A leucine near the end of the target's last helix offers its greasy side chain to two isoleucines of the starting antibody. The target is a DUF6957 domain-containing protein from Pseudomonas, and the binder is an Fv with a heavy chain (HC) and a light chain (LC). All structures and outcomes here are computed predictions, untested by experiment.

Target: MKKSNVTDTELLGDLFYGAAHIVGGSRLADDELISVASDTFKERHFCVVRHWMLLDVLPPPSIEQDIKAQGLETTILFAQLMVFDSQNKHRPGESVLSGYQRDLDGCIFESKDTLYILAGRGARKHVSVPAVAALHEYLLGLVK

Starting design: VH: QITLKESGPTLVKPTQTLTLTCTFSGFGDKLSIIDVSWIRQPPGKALEWLASIRGEDLEFYNPSLKSRLTVTKDTSKNQVVLTMTNMDPVDTATYYCARDLVILGGYWGQGTLVTVSS VL: DIQMTQSPSSLSTSVGDRVTITCRASQDIYKYLAWYQQKPGKAPKLLIYDANKLASGVASRFSGSGSGTDFTFTISSLQPEDVATYFCQQYYSLPLTFGQGTKLEIK

This is the structural model for those sequences.
Amino acid sequence: MKKSNVTDTELLGDLFYGAAHIVGGSRLADDELISVASDTFKERHFCVVRHWMLLDVLPPPSIEQDIKAQGLETTILFAQLMVFDSQNKHRPGESVLSGYQRDLDGCIFESKDTLYILAGRGARKHVSVPAVAALHEYLLGLVK
Amino acid sequence: QITLKESGPTLVKPTQTLTLTCTFSGFGDKLSIIDVSWIRQPPGKALEWLASIRGEDLEFYNPSLKSRLTVTKDTSKNQVVLTMTNMDPVDTATYYCARDLVILGGYWGQGTLVTVSS
Amino acid sequence: DIQMTQSPSSLSTSVGDRVTITCRASQDIYKYLAWYQQKPGKAPKLLIYDANKLASGVASRFSGSGSGTDFTFTISSLQPEDVATYFCQQYYSLPLTFGQGTKLEIK
Repeated sequence: MKKSNVTDTELLGDLFYGAAHIVGGSRLADDELISVASDTFKERHFCVVRHWMLLDVLPPPSIEQDIKAQGLETTILFAQLMVFDSQNKHRPGESVLSGYQRDLDGCIFESKDTLYILAGRGARKHVSVPAVAALHEYLLGLVK
Repeated sequence: QITLKESGPTLVKPTQTLTLTCTFSGFGDKLSIIDVSWIRQPPGKALEWLASIRGEDLEFYNPSLKSRLTVTKDTSKNQVVLTMTNMDPVDTATYYCARDLVILGGYWGQGTLVTVSS
Repeated sequence: DIQMTQSPSSLSTSVGDRVTITCRASQDIYKYLAWYQQKPGKAPKLLIYDANKLASGVASRFSGSGSGTDFTFTISSLQPEDVATYFCQQYYSLPLTFGQGTKLEIK
């Protein structure tokens, strides 16, 4: 029998430090990104983020199909460093987790209500539903 | 700690609309990460999944009840609201809200018994 | 809809005994099965997910196995605090569906 008890610490360790694809984002400096995004997106909520990771969540295939039928992908964005939030909902330096991806175009990850401009290099990996749950607990301050 | 608490009427007459509220406390909310399911358990019977709302407003409904159910989120009050129309005595059950995993109930509220009778 | 059938419906055994409960799905649900514990008057508590993975904070005496349509939940050594109703849930497809439960008692 395989060992079946994987702790939140192990799930988070793999999420933060496990293998992932390196993915390029914008090579522009932060102040230039903020300026361009402010002119382009005006009243739309946007964030500039660094040290980001695209997390391809692995729900059951039929549940994935139901999510996609609502116009979404089962990809979420985790970023360790909020550089700028156009609506001041997040302080600079905070970590952030997005909702499901509506669109990803170049270095712009769109959730339903927020655009995330992906600055610098990031990563992309598949994650299990339990790993996302552990990440939620971490971000809610229940796991330090 | 995060807690979930169901609230609403405990007695509803047939044909009335039930409105239940799930209130989160200890919640350090980033608006995009809440997912909540509503599940009910008739006395002595199996649990039945009703609806889920995930993140900003991705919604799922049990197809057998979809025409009667609406789930909404009021982020200003840290609440998720379930509305169920045209109640019938067969809808008598303990109603739970649950959160955590995408489609798994990792953390559950205490439940609220709703009795539907004349 | 995927029907979940548990066996037995009730079970009475002694502290220290091994407990085995089975769950059968009406179609292939691969690994997408969870097990819950519900004590009287309390909300369900998630014990096992993905058929064989232990939820955070759950005692190691609980385990699960199986895939496809046939699943087994095991308590390796029954403790007094394990008196409860246990049920399975599939999350392969919507609607999410639950087994009818197995009531576990101590002799």

Numbering is sequential along each chain. Binder residues carry HC or LC, and unprefixed residues belong to the target.

We begin with HC R99->K, in CDR-H3, where the arginine forms a salt bridge with target E137. The mutation is predicted to be neutral and is not kept. Lysine gives up the bridge but rests against L140, while the HC I33 backbone gains a hydrogen bond to H136. These changes may offset each other.

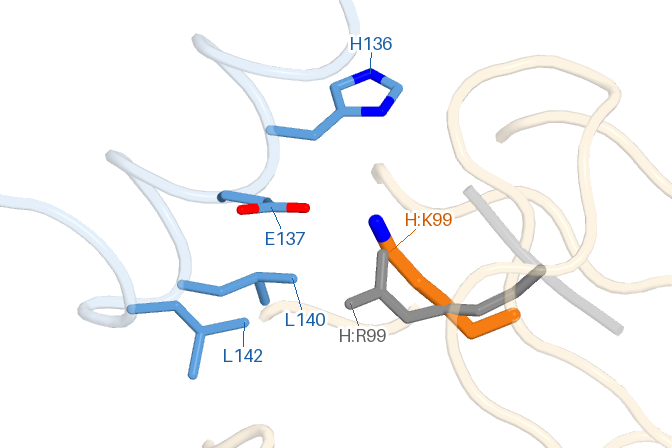
HC R99->K near target E137 and L140, with the old side chain gray, the new one orange and the target's residues blue. Dashes in these pictures mark polar contacts in a single prediction; the discussion ignores those that don't recur across predictions.

In HC K30->W + LC Y32->D, the CDR-H1 lysine has no steady partner, whereas the CDR-L1 tyrosine lies against target P60 and P61. Predicted affinity is far lower, and no reliable pose emerges. Aromatic rings suit proline surfaces better than carboxylates do, but either mutation could be responsible.

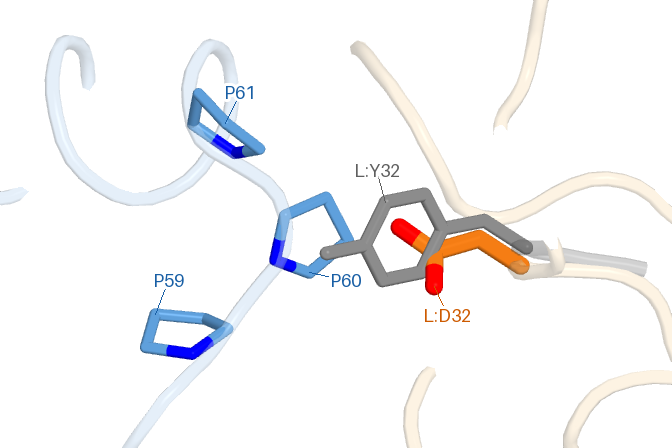
LC Y32->D beside target P60 and P61, overlaid on the earlier pose.

HC K30->S changes that same lysine alone. This mutant is predicted to bind far worse and cannot be placed confidently. Direct contacts do not explain the loss, although a positive charge might be useful near target E94.

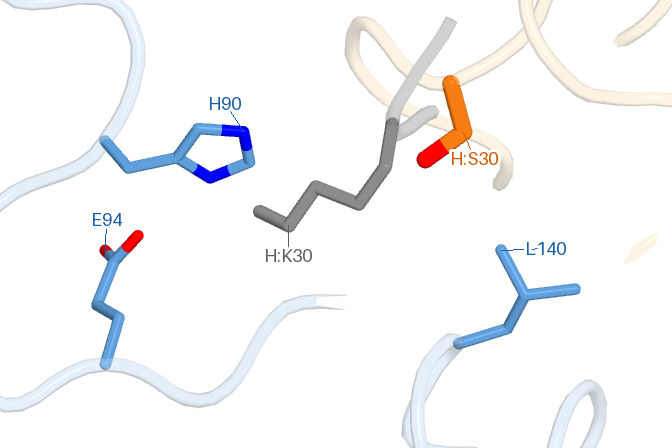
HC K30->S near target E94 and L140, overlaid on the earlier pose.

Next comes HC I33->L + HC F60->W. The isoleucine nestles against target L97 and L140, and the CDR-H2 phenylalanine against D66 and I67. Predicted affinity decreases sharply, leaving the pose uncertain. Both positions stay hydrophobic, so altered branching or a larger ring may spoil the fit.

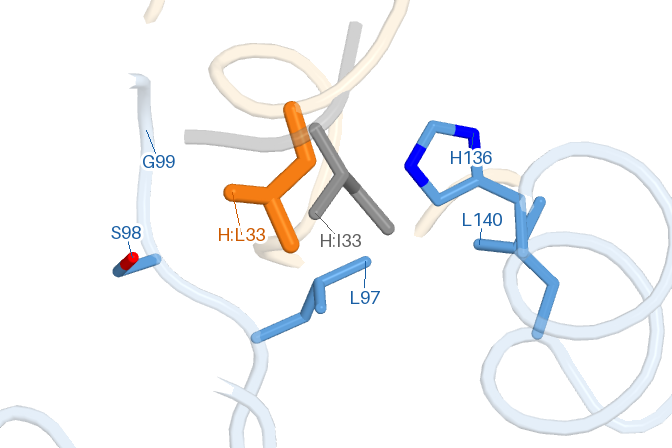
HC I33->L among target L97, H136 and L140.

LC Y49->F + LC S93->I alters a framework tyrosine resting on target P130 and a CDR-L3 serine grazing S62 and I63. The pair is predicted to be strongly deleterious. Without a dependable pose, we cannot tell whether the missing hydroxyls or the bulk of isoleucine matter more.

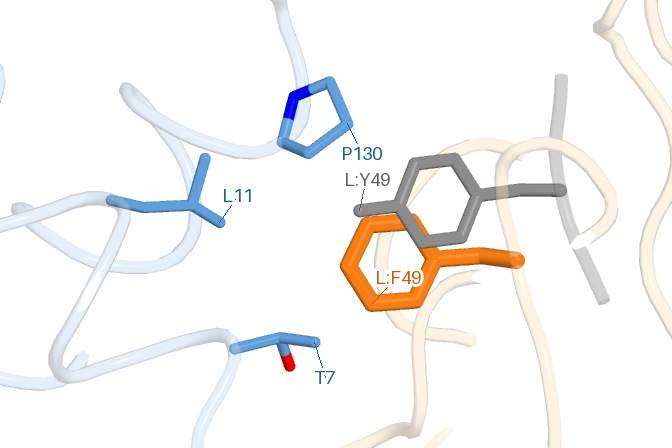
LC Y49->F near target T7, L11 and P130.

In LC N52->D + LC Y92->D, the asparagine makes no lasting contact, while the tyrosine's backbone hydrogen-bonds to target S62. The mutant is predicted to bind much worse, with no trustworthy pose. Aspartate could still make a backbone bond, so the lost ring or added negative charges are plausible causes.

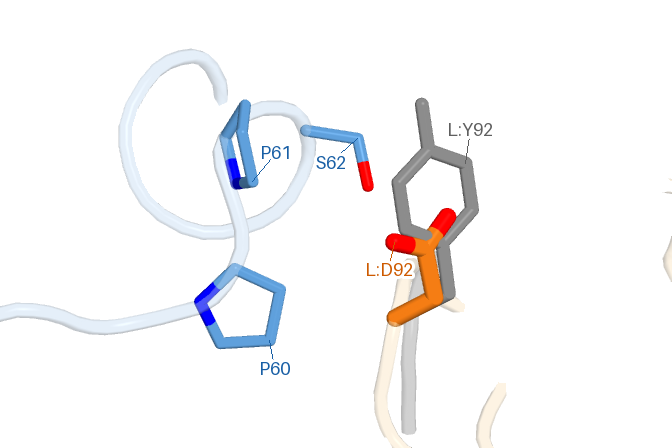
LC Y92->D near target P61 and S62, overlaid on the earlier pose.

Now take HC E59->K + LC S93->A. The glutamate's backbone hydrogen-bonds to target Q70, and the serine brushes S62 and I63. Predicted affinity is about the same, so the starting design remains the best design so far. Both positions keep their contacts. The charge reversal is probably tolerated because the bond uses the main chain.

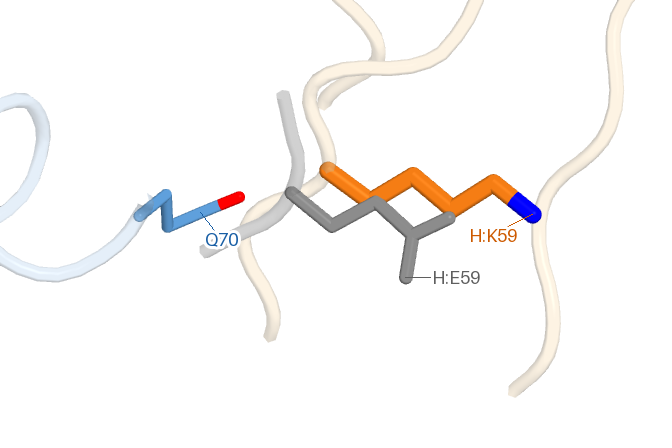
HC E59->K beside target Q70.

LC Y49->R + LC Y91->K replaces the tyrosine on target P130 and another that skims P60 and I63. Predicted affinity decreases greatly, and the pose is unresolved. Flexible, charged side chains are presumably poor substitutes for rings beside these nonpolar residues.

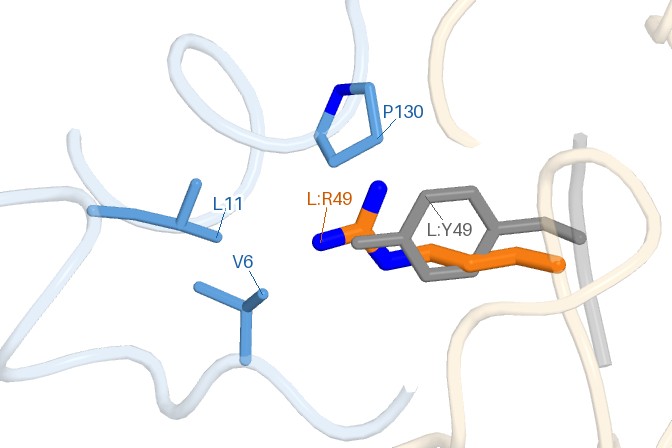
LC Y49->R near target V6, L11 and P130, overlaid on the earlier pose.

HC G55->H adds a side chain to a CDR-H2 position with no steady target contact. The mutant is predicted to bind better and becomes the best design so far. Histidine lies against S98 and G99 and hydrogen-bonds to the S98 backbone. Such small residues leave their main chain accessible, which likely suits a flat, polar ring. The pose also shifts: HC L104 meets P130 and A133, while HC F60 leaves I67 and LC L94 leaves I63.

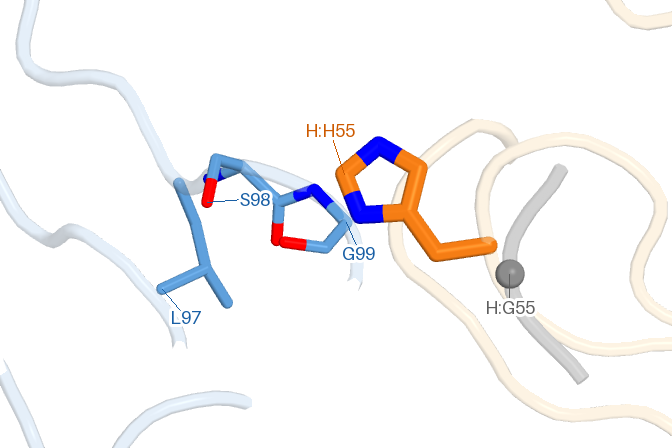
HC G55->H beside target L97, S98 and G99.

On this background comes HC D29->S + HC K30->R. The aspartate now sits close to target E94, and the lysine leans on L140. Predicted affinity increases, and both mutations are carried forward. Serine has no steady partner and arginine only grazes L140, while HC L104 loses P130. Removing repulsion with E94 while keeping a positive charge is a reasonable explanation, though neither mutation is tested alone.

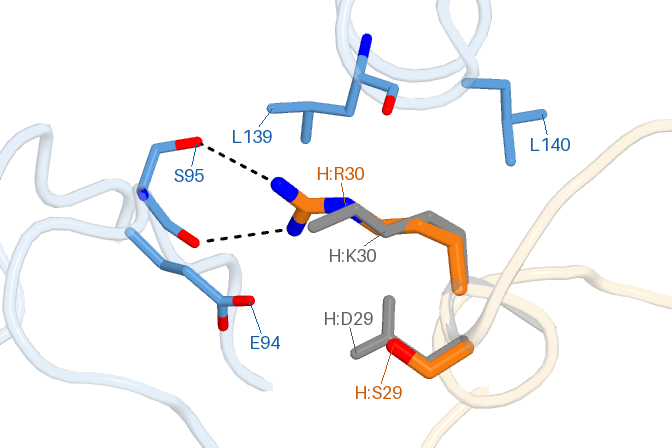
HC D29->S + HC K30->R near target E94, S95 and L140.

HC R30->Q + HC L101->W replaces that arginine at the edge of L140, along with a CDR-H3 leucine lightly touching target V129, A133 and E137. Predicted affinity is lower, so the pair is dropped. Glutamine hydrogen-bonds to the S95 backbone and tryptophan presses on A133, but HC I2 loses L140. The new contacts may not repay the lost charge and packing.

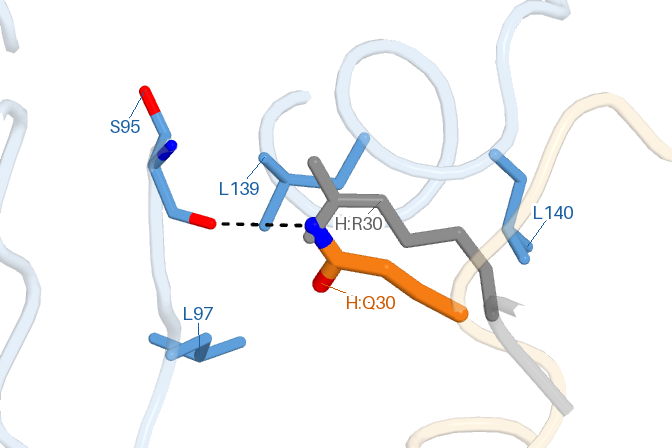
HC R30->Q near target S95, L97 and L140.

In HC L31->T + LC S93->A, the leucine has no regular target contact, and the serine still brushes S62 and I63. The pair is predicted to be beneficial and joins the best design so far. Threonine just reaches L140, and alanine keeps the serine's light contacts. HC I2 loses L140, but HC G28 gains a backbone-to-backbone hydrogen bond with it, and the HC E59 backbone regains its bond to Q70. Since the alanine earlier appeared in a neutral pair, a resettled CDR-H1 may be the cause, but no mutant isolates it.

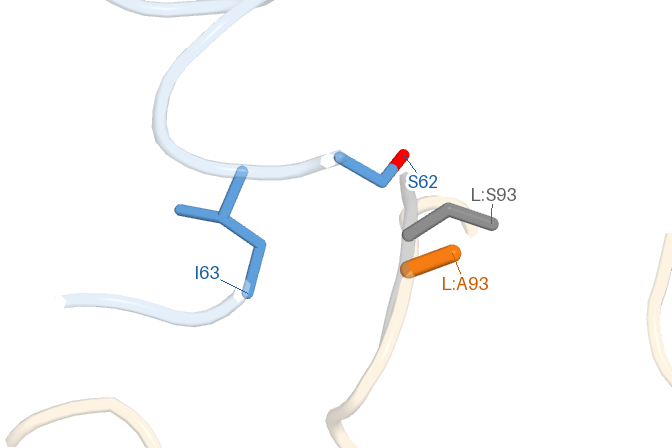
LC S93->A beside target S62 and I63.

HC G28->P + LC N52->D changes the glycine bonded to target L140 and an asparagine now skimming K2, K3 and S4. This mutant is predicted to bind worse. Proline rests on L140 and G141 without the hydrogen bond, and aspartate finds no steady partner. Packing on G99, K112 and P130 is also reduced. Proline lacks an amide hydrogen and restricts the backbone, which may contribute.

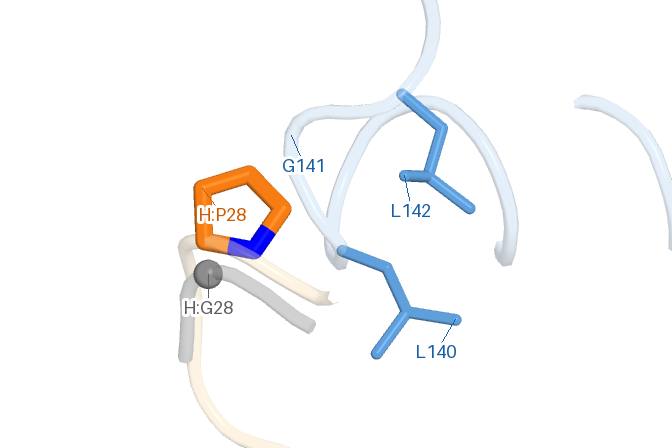
HC G28->P beside target L140, G141 and L142.

HC L101->V shortens a side chain in glancing contact with target A133 and E137. Predicted affinity is essentially unchanged, and leucine stays. Valine sits against A133, but HC R54 loses a hydrogen bond to Y100 and LC Y49 leaves P130, perhaps cancelling any gain.

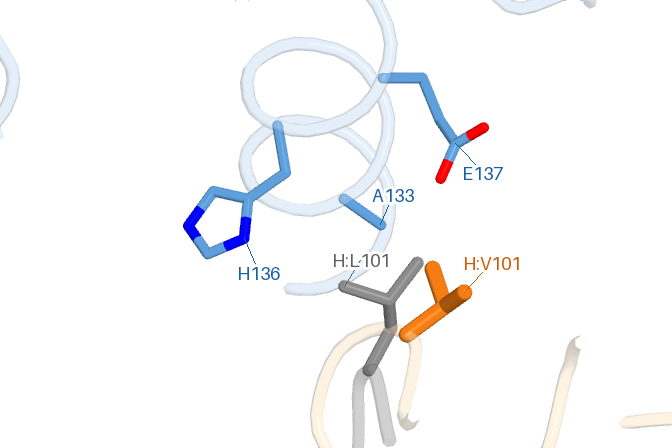
HC L101->V near target A133, H136 and E137.

Consider HC E56->M + HC L58->T. The glutamate lies against target G99, K112 and D113, hydrogen-bonding to S111 and the backbone of K112 and D113, while the leucine covers Q70, L72 and Y100. Predicted affinity is much lower. Methionine makes no steady contact, threonine keeps only Y100, and the pose shifts, gaining a hydrogen bond to N5 but breaking those to L140, S95 and Y100. Methionine cannot reproduce the polar network and threonine offers less nonpolar surface, so both may contribute.

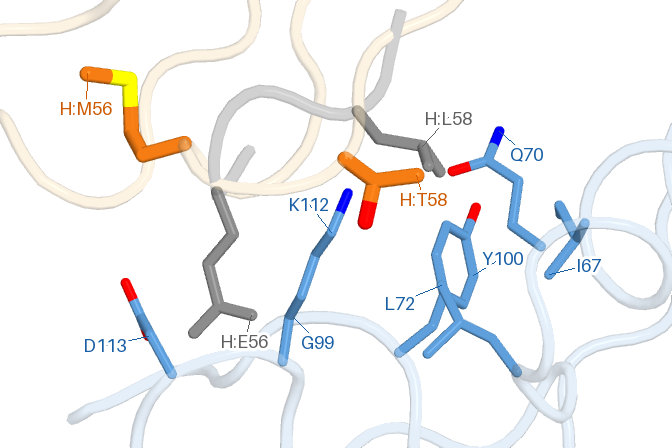
HC E56->M + HC L58->T near target Q70, L72, Y100, K112 and D113.

In HC V102->L + LC L33->V, the valine contacts target V129, and the light-chain leucine has no steady target partner. The pair is predicted to be neutral and is not adopted. The new leucine still meets V129 and the new valine gains no contact, suggesting that this patch accepts either aliphatic shape.

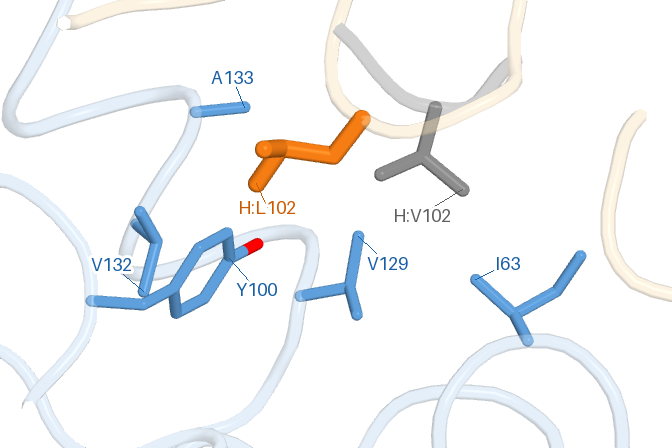
HC V102->L near target V129, V132 and A133.

The best design overall carries HC D29->S + HC K30->R + HC L31->T + HC G55->H + LC S93->A. It is predicted to bind far better than the start, with a confidently modelled interface.

Final design: VH: QITLKESGPTLVKPTQTLTLTCTFSGFGSRTSIIDVSWIRQPPGKALEWLASIRHEDLEFYNPSLKSRLTVTKDTSKNQVVLTMTNMDPVDTATYYCARDLVILGGYWGQGTLVTVSS VL: DIQMTQSPSSLSTSVGDRVTITCRASQDIYKYLAWYQQKPGKAPKLLIYDANKLASGVASRFSGSGSGTDFTFTISSLQPEDVATYFCQQYYALPLTFGQGTKLEIK

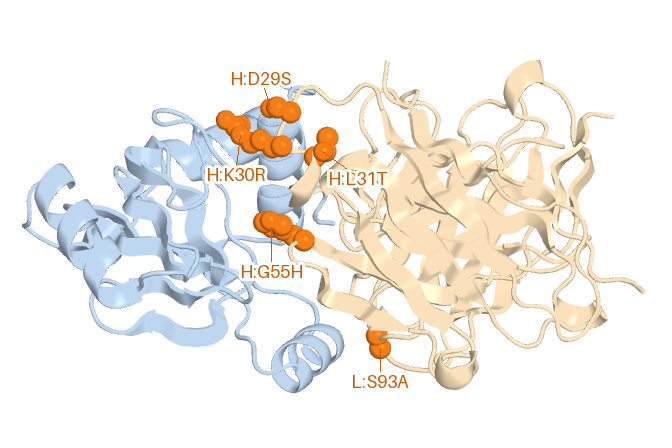
The final complex, with the target pale blue, the binder pale orange and side chains that differ from the start as orange spheres.

The predictions favor an interface carried mainly by the heavy chain. Around target L140, they favor hydrophobic HC F27, HC I33 and HC I34, with HC G28 supplying a backbone bond. Nearby they prefer an uncharged HC position 29 and a basic HC position 30, where arginine ends up hydrogen-bonding to S95. In CDR-H2, they favor HC H55 against S98 and G99, HC E56 bonding to the stretch from S111 to D113 despite the like charge, and nonpolar HC L58 against L72 and Y100. HC R99 pairs with E137 and HC V102 meets V129, though both appear to tolerate conservative changes.

In the light chain, the predictions favor keeping LC Y32 and LC Y49 on the target's prolines. They disfavor charged replacements for light-chain interface tyrosines, proline at HC position 28, loss of the positive charge at HC position 30, and stripping CDR-H2 of its contacts. Most of these cautions come from paired mutations, so they are firmer for the pairs than for any single position.